Designing a nanobody against a barstar-domain protein from Streptomyces

An aspartate sits on a helix in the middle of this site, flanked by nonpolar side chains and within reach of several other charges. It belongs to our target, a Streptomyces protein containing a barstar (barnase inhibitor) domain. Structures and outcomes here are all computed, and no affinity has been measured.

The target sequence is MQTSTHSIRPLSASETVPASAKEILGTRCRTNIDLYAEWASVLGFPAWFGHNWTAFEDCLRTLADGSGPVTIVLRNAALLLEDEGPRELGVFLDILESNAFGLLLLDDSACDLGRLARRVTAAGFSLSALAEG

The starting nanobody, our binder, is QVQLQESGGGLVQPGGSLRLSCAASGDIDTILRVGWYRQSPGKQRELVATILYGDKAGHVYSVKGRFTISRENAKNAWYLQMNSLKPEDTGVYYCHARLLGSRDSWGQGTQVTVSS

The predicted pose of the binder on its target:
């Protein structure tokens, strides 16, 4: 199993959340607008951040260039973009994959993570490919 | 499936302008991002500009301040406005769409030649 530098996968039962991890709340990421605000707050996006996917991608790239690998944990992961269609989820995943950004997925319910996994697959992404980074 | 058709290329003098257009048809609801790449003689194809789904304007690479990418409200077309053209901008320009399922669609390319 590759380390979490650029994989998108559930946290395994034997893993603990690294102390250095930035924690994103899925309860605050149900829509694209909410997601922009939560990520900007947690990751410290600059004040000029335009709340759109292009600006989101630019800010992630700037973060990676300036500080090196960032471990990001998404709690309540099943709620990720749950109020949006599959195309919004697809754009989010494409941004992470295209920029080698990883994401550790947590949820209290295995059934809820299963629902997210089905949404990811329905958007046309390979779960195994995302997990391998 | 998504089909892309470019237009607007041609011969232009240094300092001139061109507007490239890309029309998309087919399964357009699967498009995640659109954009333009170019391939100059003897070089690899490079990203020029891109727009993500839901955005009205996008990011432009390598030609700061001279090119602008936009998408029309009808959502089936996007454009590259190229100003203050230089000989080094000469090349084949390809429109591109990234689709759900990690798929890509490419136009056939349109030649842009900047020459006195």
């Amino acid at each position: 199993m590759q380390t979490s530098t650029h994989s998108i996968r559930p946290l395994s039962a034997s893993e603990t959340v690294p102390a250095s991890a930035k924690e994103i709340l899925g309860t605050r990421c149900r829509t694209n607008i909410d997601l922009y605000a939560e990520w900007a707050s947690v990751l410290g996006f600059p004040a000029w951040f335009g709340h759109n996917w292009t600006a989101f991608e630019d800010c992630l790239r700037t973060l990676a260039d300036g500080s090196g690998p960032v471990t990001i944990v998404l709690r309540n992961a099943a709620l990720l973009l749950e109020d949006e269609g599959p195309r919004e989820l697809g754009v989010f995943l494409d941004i992470l994959e295209s920029n080698a950004f990883g994401l550790l997925l947590l949820d209290d319910s295995a059934c809820d993570l299963g629902r997210l996994a089905r949404r990811v697959t329905a958007a046309g992404f390979s779960l195994s490919a995302l997990a391998e980074g | 499936q998504v089909q892309l058709q470019e237009s607007g290329g041609g011969l232009v003098q240094p300092g001139g302008s061109l507007r490239l257009s890309c029309a998309a048809s087919g399964d357009i609801d699967t498009i995640l991002r659109v954009g333009w790449y170019r391939q100059s003689p003897g070089k690899q194809r490079e990203l020029v500009a891109t727009i993500l789904y839901g955005d009205k304007a996008g990011h432009v690479y390598s030609v700061k301040g001279r090119f602008t990418i936009s998408r029309e409200n009808a959502k089936n077309a996007w454009y590259l406005q190229m100003n203050s053209l230089k000989p080094e901008d000469t090349g084949v320009y390809y429109c591109h769409a990234r689709l759900l399922g990690s798929r890509d669609s490419w136009g056939q390319g349109t030649q842009v030649t900047v020459s006195s």

Numbering is sequential along each chain, without any antibody scheme. The aspartate is target D94, and at the start it pairs with binder R33 in CDR1 and R98 in CDR3. Binder L32 and Y53 lie against the same helix, while binder D29 pairs with target R87. Each round makes substitutions in the current lead, initially this starting design, and is compared with it.

In round 1, if D29Q+R33E+Y53W is introduced, the predicted verdict for binding is severe impairment. The variant has no reliable pose. Binder R33 forms salt bridges with target E57 and D94 in the lead, so a glutamate there plausibly meets repulsion. However, D29Q also removes a salt bridge to target R87, and Y53W enlarges a packed ring, so we cannot assign the blame.

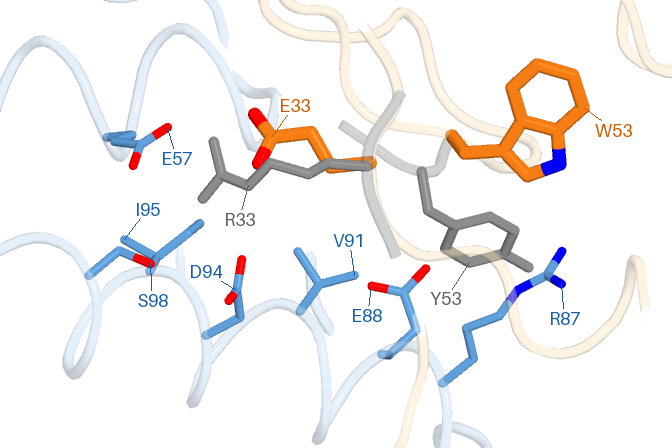
R33E and Y53W, laid onto the earlier pose near target E57, R87, V91 and D94, with old side chains gray, new ones orange and target residues blue. Each close-up shows one of several predicted models, with close polar atoms joined by dashes; the text follows the consensus of the predictions, so the two can differ.

In round 2, D29G+I31V+R33P sharply lowers predicted binding. No convincing complex emerges. Binder I31 only grazes target R87, but the other two substitutions remove charged partners for target R87, E57 and D94. Glycine and proline may also disturb the shape of CDR1.

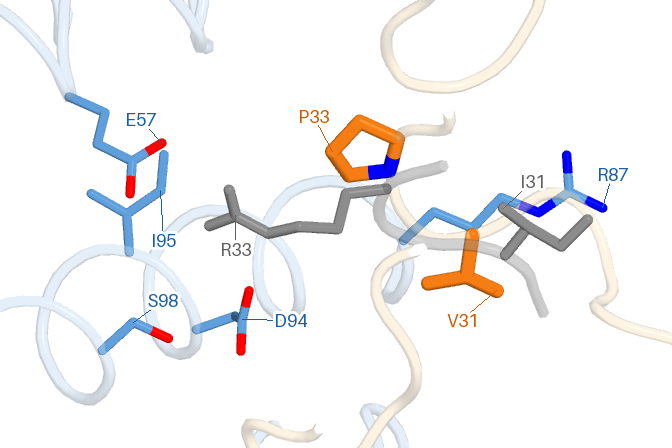
R33P and I31V, with target E57, R87 and D94.

Against the current lead, Y53K in round 3 is predicted to give a far poorer binder. This single substitution is enough to leave the pose uncertain. The tyrosine, in CDR2, rests on target R87, E88 and V91. Lysine might in principle pair with the glutamate, but it lacks a broad, flat face and brings positive charge near the arginine.

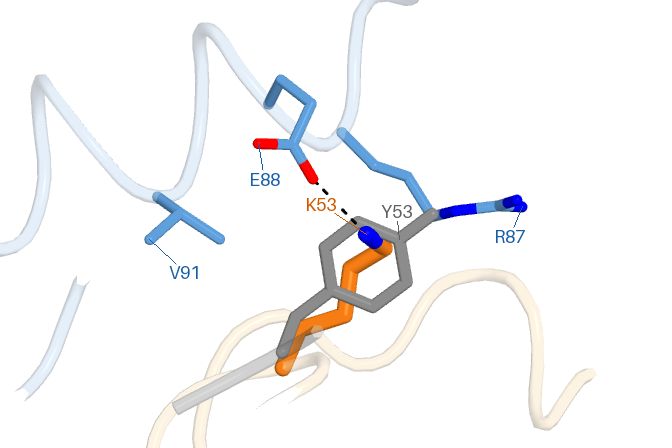
Y53K, with target R87, E88 and V91.

If round 4 introduces I28V+L32D+G58N, the computed verdict is heavy impairment, with no dependable placement on the target. Binder I28 bonds to target R87 through its backbone, and binder G58 hardly meets target T54. L32D is the natural suspect, though it is not isolated: a leucine nestled against target G90, V91 and D94 becomes a carboxylate, costly to bury and close to another acid.

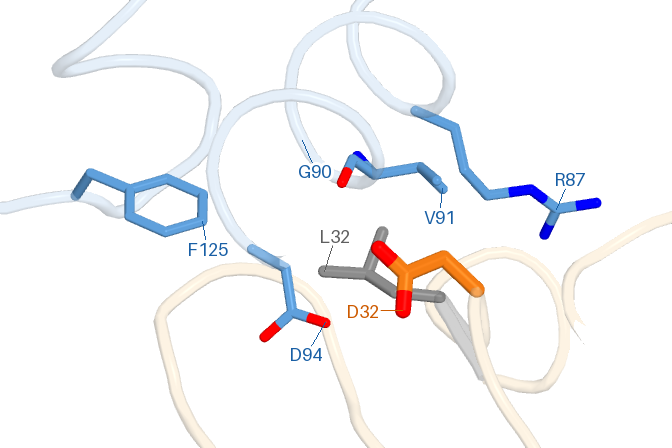
L32D, laid onto the earlier pose beside target G90, V91 and D94.

In round 5, R33V+A57T+G101K greatly lowers modelled binding, and the nanobody finds no settled position. Valine cannot replace the salt bridges of binder R33. Binder A57 has little contact to lose, but lysine may disturb the backbone hydrogen bond between binder G101 and target A123, so there is more than one candidate cause.

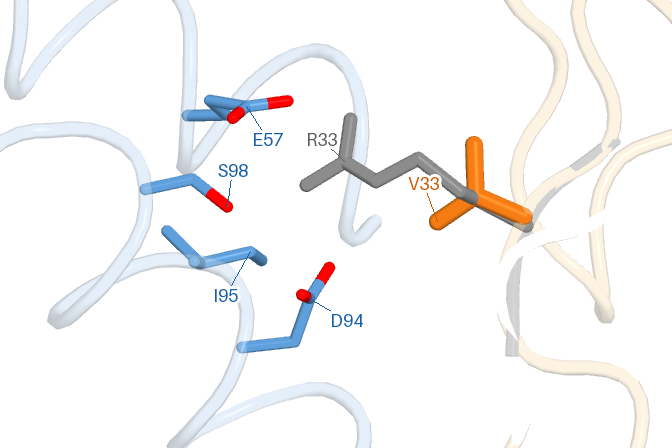
R33V, laid onto the earlier pose near target E57, D94 and I95.

Against the current lead, D104R in round 6 is predicted to make a better binder. The old CDR3 aspartate has no steady contact, and the arginine only brushes target E97. Elsewhere, binder L32 gains packing on target F125 and binder H59 engages target R61, while binder D55 leaves target N52. A likely explanation is that a positive charge suits the acidic surroundings better than a negative one. D104R is carried forward.

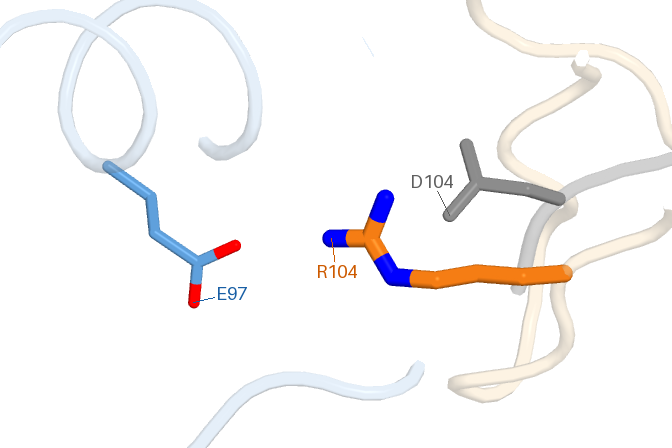
D104R, with target E97.

If D29S+A57P+R104D is introduced in round 7, the predicted verdict is impairment. Binder residue 29 gives up its bonds to target R87, and the light contacts at binder positions 57 and 104 disappear. New backbone hydrogen bonds form, but binder L32 and Y53 lose packing. Undoing the previous gain probably contributes, although the three substitutions are not separated here.

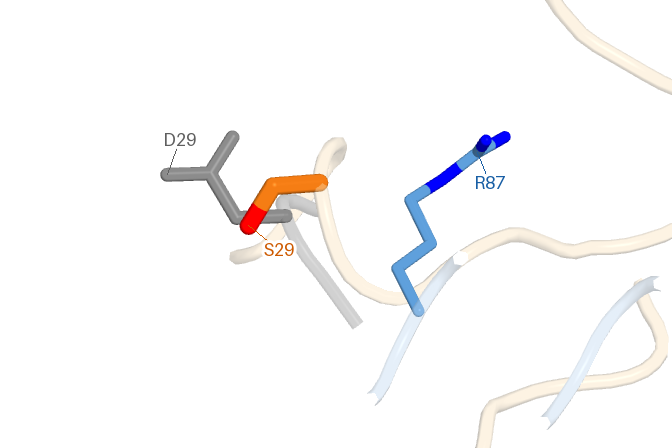
D29S, with target R87.

In round 8, R33H alone drastically lowers predicted binding, leaving no trustworthy pose. Histidine is shorter than arginine and mostly neutral, so it probably cannot bridge target E57 and D94. Any relief from removing a positive charge near target R61 appears insufficient to compensate.

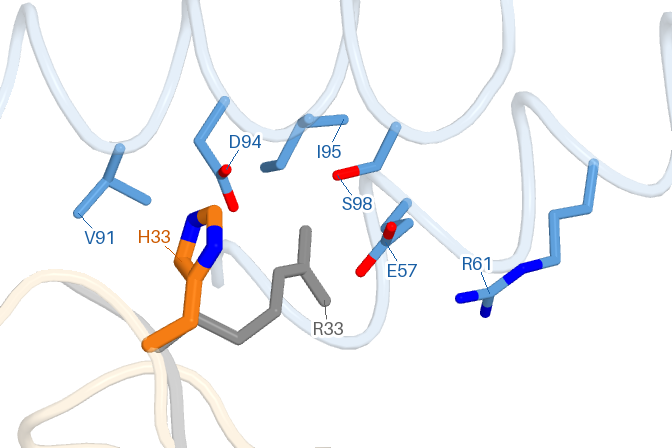
R33H, laid onto the earlier pose near target E57, R61 and D94.

Against the current lead, Y53I in round 9 is expected to leave a poorer binder. In this lead the tyrosine both lies against target R87 and hydrogen bonds to it, whereas isoleucine scarcely reaches it. Binder I31 gains a backbone bond to that arginine, but binder H59 lets go of target R61. Hydrophobicity alone seems insufficient at this position.

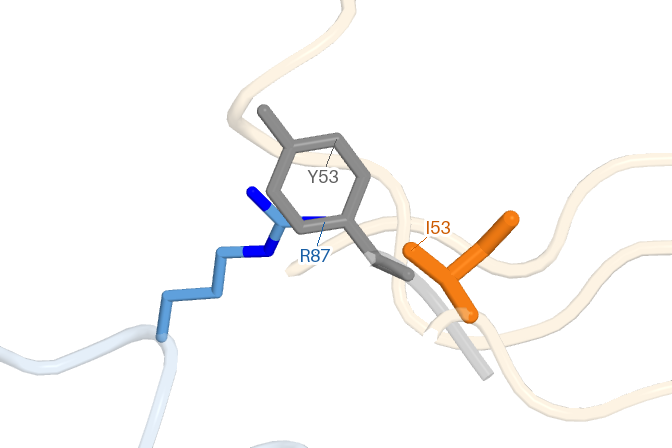
Y53I, with target R87.

If round 10 introduces D29S by itself, the computed verdict is improvement. Serine gives up the salt bridge to target R87 but keeps the backbone hydrogen bond. Binder I31 adds another to that arginine, and binder R33 gains packing on target D94 and a hydrogen bond to target S98. Binder L32 and Y53 lose packing on target R87, and binder H59 loses a hydrogen bond. Perhaps the smaller side chain lets CDR1 settle more favorably. D29S joins the lead, which suggests that the loss in round 7 came from its companions.

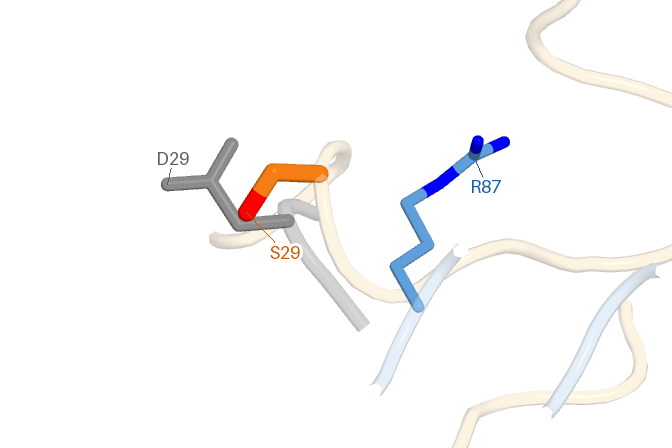
D29S, with target R87.

In round 11, V34M lowers predicted binding. Neither side chain at this CDR1 position makes steady contact with the target, so direct contacts do not explain the result. The longer methionine may nudge its neighbors: the new contacts of binder I31 and R33 vanish, while binder L32 and Y53 return to target R87.

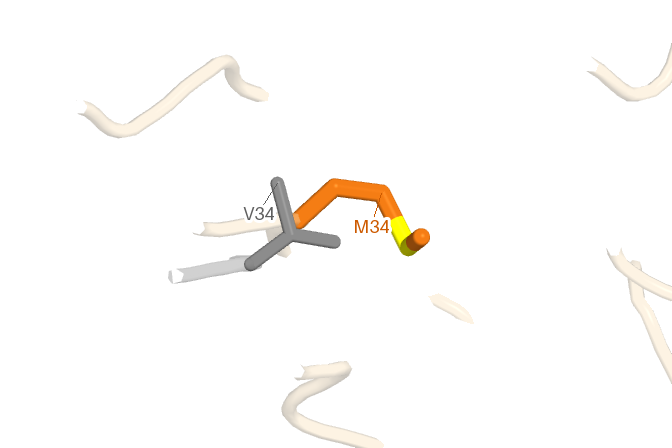
V34M, with no target residue close enough to be drawn.

Against the current lead, S29W+G54N+R98D in round 12 is predicted to give a much poorer binder. Its placement is unresolved. Binder R98 in the lead pairs with target D94 and E97 and leans on target F125, so aspartate would set a negative charge against two others. The bulky tryptophan and the loss of binder G54, both beside target R87, could also matter.

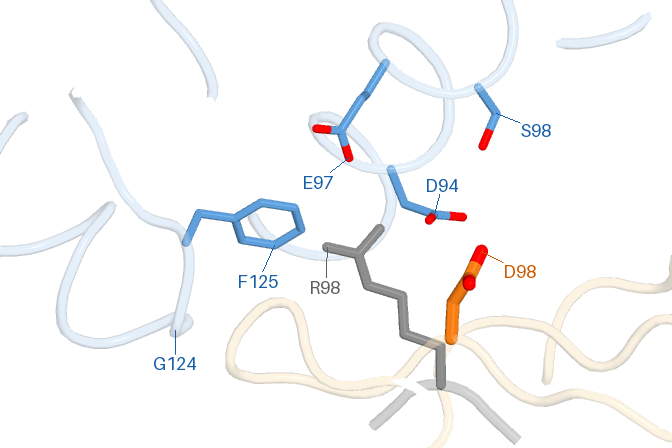
R98D, with target D94, E97 and F125.

If G54N+D55G+R98T is introduced in round 13, the predicted verdict is improvement. The pose shifts. Binder T98 hydrogen bonds to target D94 and packs against it, replacing the arginine's salt bridges. Binder N54 just grazes target E88, and binder position 55 has no steady contact before or after. Binder S29 and I31 lose their backbone bonds to target R87, but binder L32 regains packing there. Framework residues R45 and L47 of the binder now reach target R61 and E57, respectively, and binder R33 no longer crowds target R61.

All three substitutions are carried forward, and none can take the credit alone. We do learn that G54N can be accommodated and that binder position 98 need not be positive.

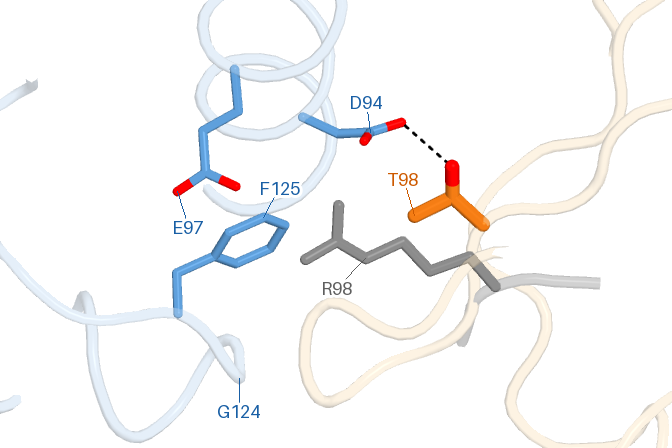
R98T, with target D94, E97 and F125.

In round 14, L100Y+S102Y+R104K keeps modelled binding about steady. Binder Y100 turns light contacts with target R87 and A123 into packing and bonds to the backbone of target A122. Binder Y102 packs on target G124 and F125 but lacks the serine's backbone bond to G124. Binder R104 in this lead forms salt bridges with target D94 and E97, and lysine keeps both while adding a hydrogen bond to target S98. The extra contacts bring no clear benefit, and the lead stays.

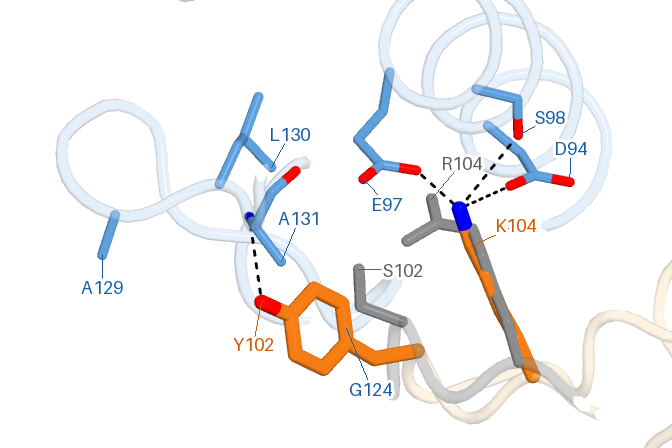
S102Y and R104K, with target D94, E97, S98 and G124.

Against the current lead, S29G+L32G+Y53F in round 15 is predicted to leave a far weaker binder. No credible pose remains. Binder S29 is now peripheral, but L32G removes a side chain that covers target R87, G90, V91 and F125. Y53F keeps the ring while deleting the hydroxyl that presumably bonds to target E88. Either loss could be serious.

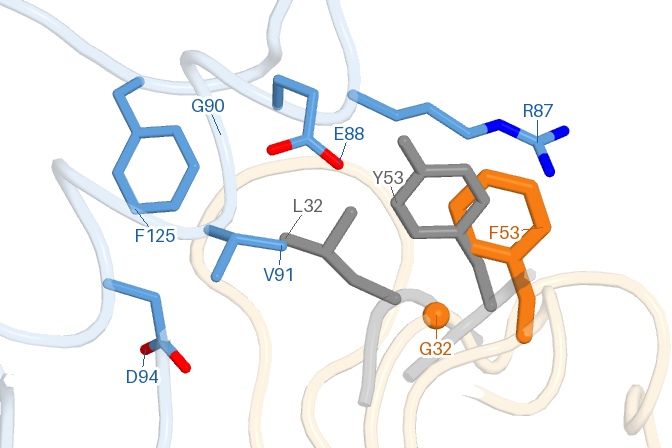
L32G and Y53F, laid onto the earlier pose near target R87, E88, V91 and F125.

If round 16 introduces Y53N, the computed verdict is severe impairment, again without a well-defined complex. Asparagine can form hydrogen bonds, but it is probably too short to reach target E88 while covering target R87 and V91. Together with lysine and isoleucine, it suggests that this position needs the size and shape of the ring.

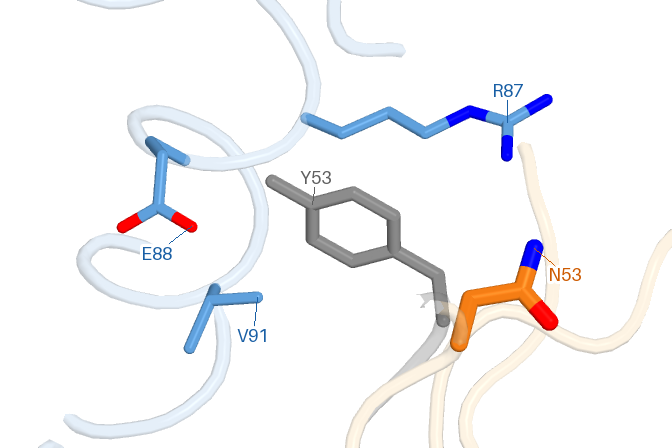
Y53N, laid onto the earlier pose beside target R87, E88 and V91.

In round 17, R104K alone leaves predicted binding essentially unchanged. Lysine retains the salt bridge to target D94 and trades the one to target E97 for a hydrogen bond to target S98, while binder L32 loses its packing on target F125. Positive charge seems to matter more here than which side chain carries it. The lead keeps arginine.

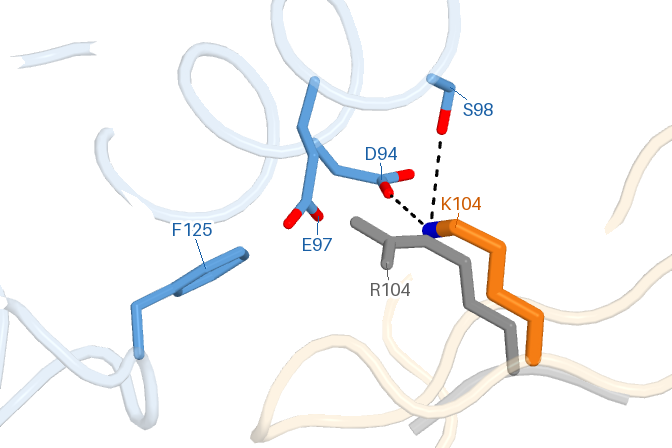
R104K, with target D94, E97, S98 and F125.

Against the current lead, R33H in round 18 is predicted to make a far poorer binder. As in round 8, no reliable pose is found. Binder R33 still bridges target E57 and D94 after the shift, and the substitutions accumulated around it do not appear to make it dispensable.

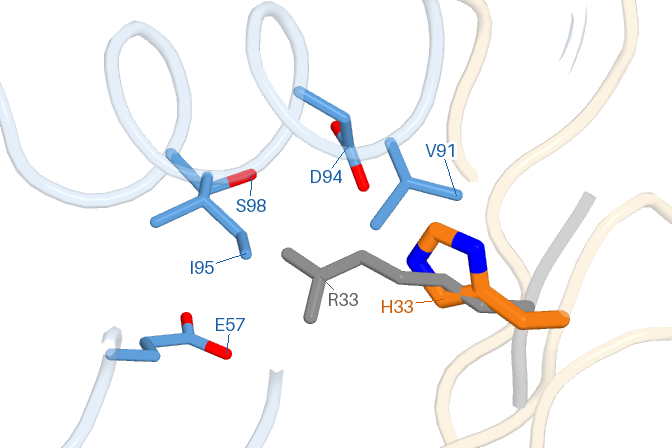
R33H, laid onto the earlier pose near target E57, V91 and D94.

The best design overall is the lead from round 13, carrying D29S+G54N+D55G+R98T+D104R. It is predicted to bind far better than the start, and its interface is modelled with confidence.

Its sequence is QVQLQESGGGLVQPGGSLRLSCAASGDISTILRVGWYRQSPGKQRELVATILYNGKAGHVYSVKGRFTISRENAKNAWYLQMNSLKPEDTGVYYCHATLLGSRRSWGQGTQVTVSS

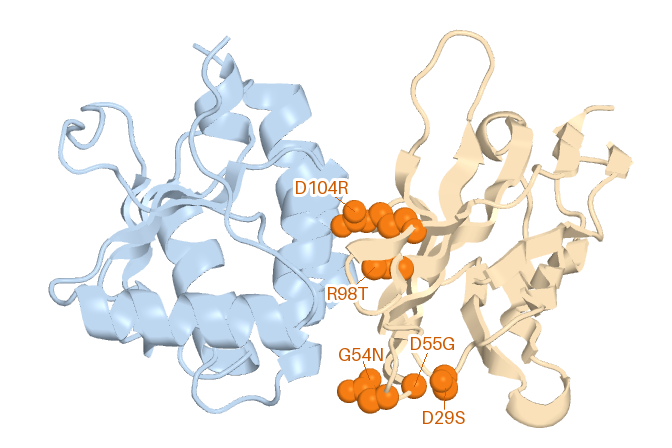
The whole final complex, with the target pale blue, the binder pale orange and side chains that differ from the start shown as orange spheres.

What does this target want from a binder? The predictions favor positive charge facing its acidic residues: arginine at binder position 33, spanning target E57 and D94, and arginine or lysine at binder position 104, near target D94 and E97. Threonine at binder position 98 supplies a further hydrogen bond to that central aspartate, though its benefit is seen only in combination.

Beside these charges, the predictions favor tyrosine at binder position 53, covering target R87 and V91 and bonding to target E88. Binder L32 provides the neighboring nonpolar contact, although it is never varied alone. Serine is preferred to aspartate at binder position 29. Around this core, binder L52 packs on target W53 and V91, the framework meets target W48, E57, D58 and R61, and binder S102 holds the loop at target G124 and F125.

The predictions argue against replacing binder R33 or Y53, stripping away the side chain of binder L32, placing acids near target D94 and E97, or putting methionine at binder position 34. Added aromatic bulk in CDR3 is tolerated but offers no clear computed gain.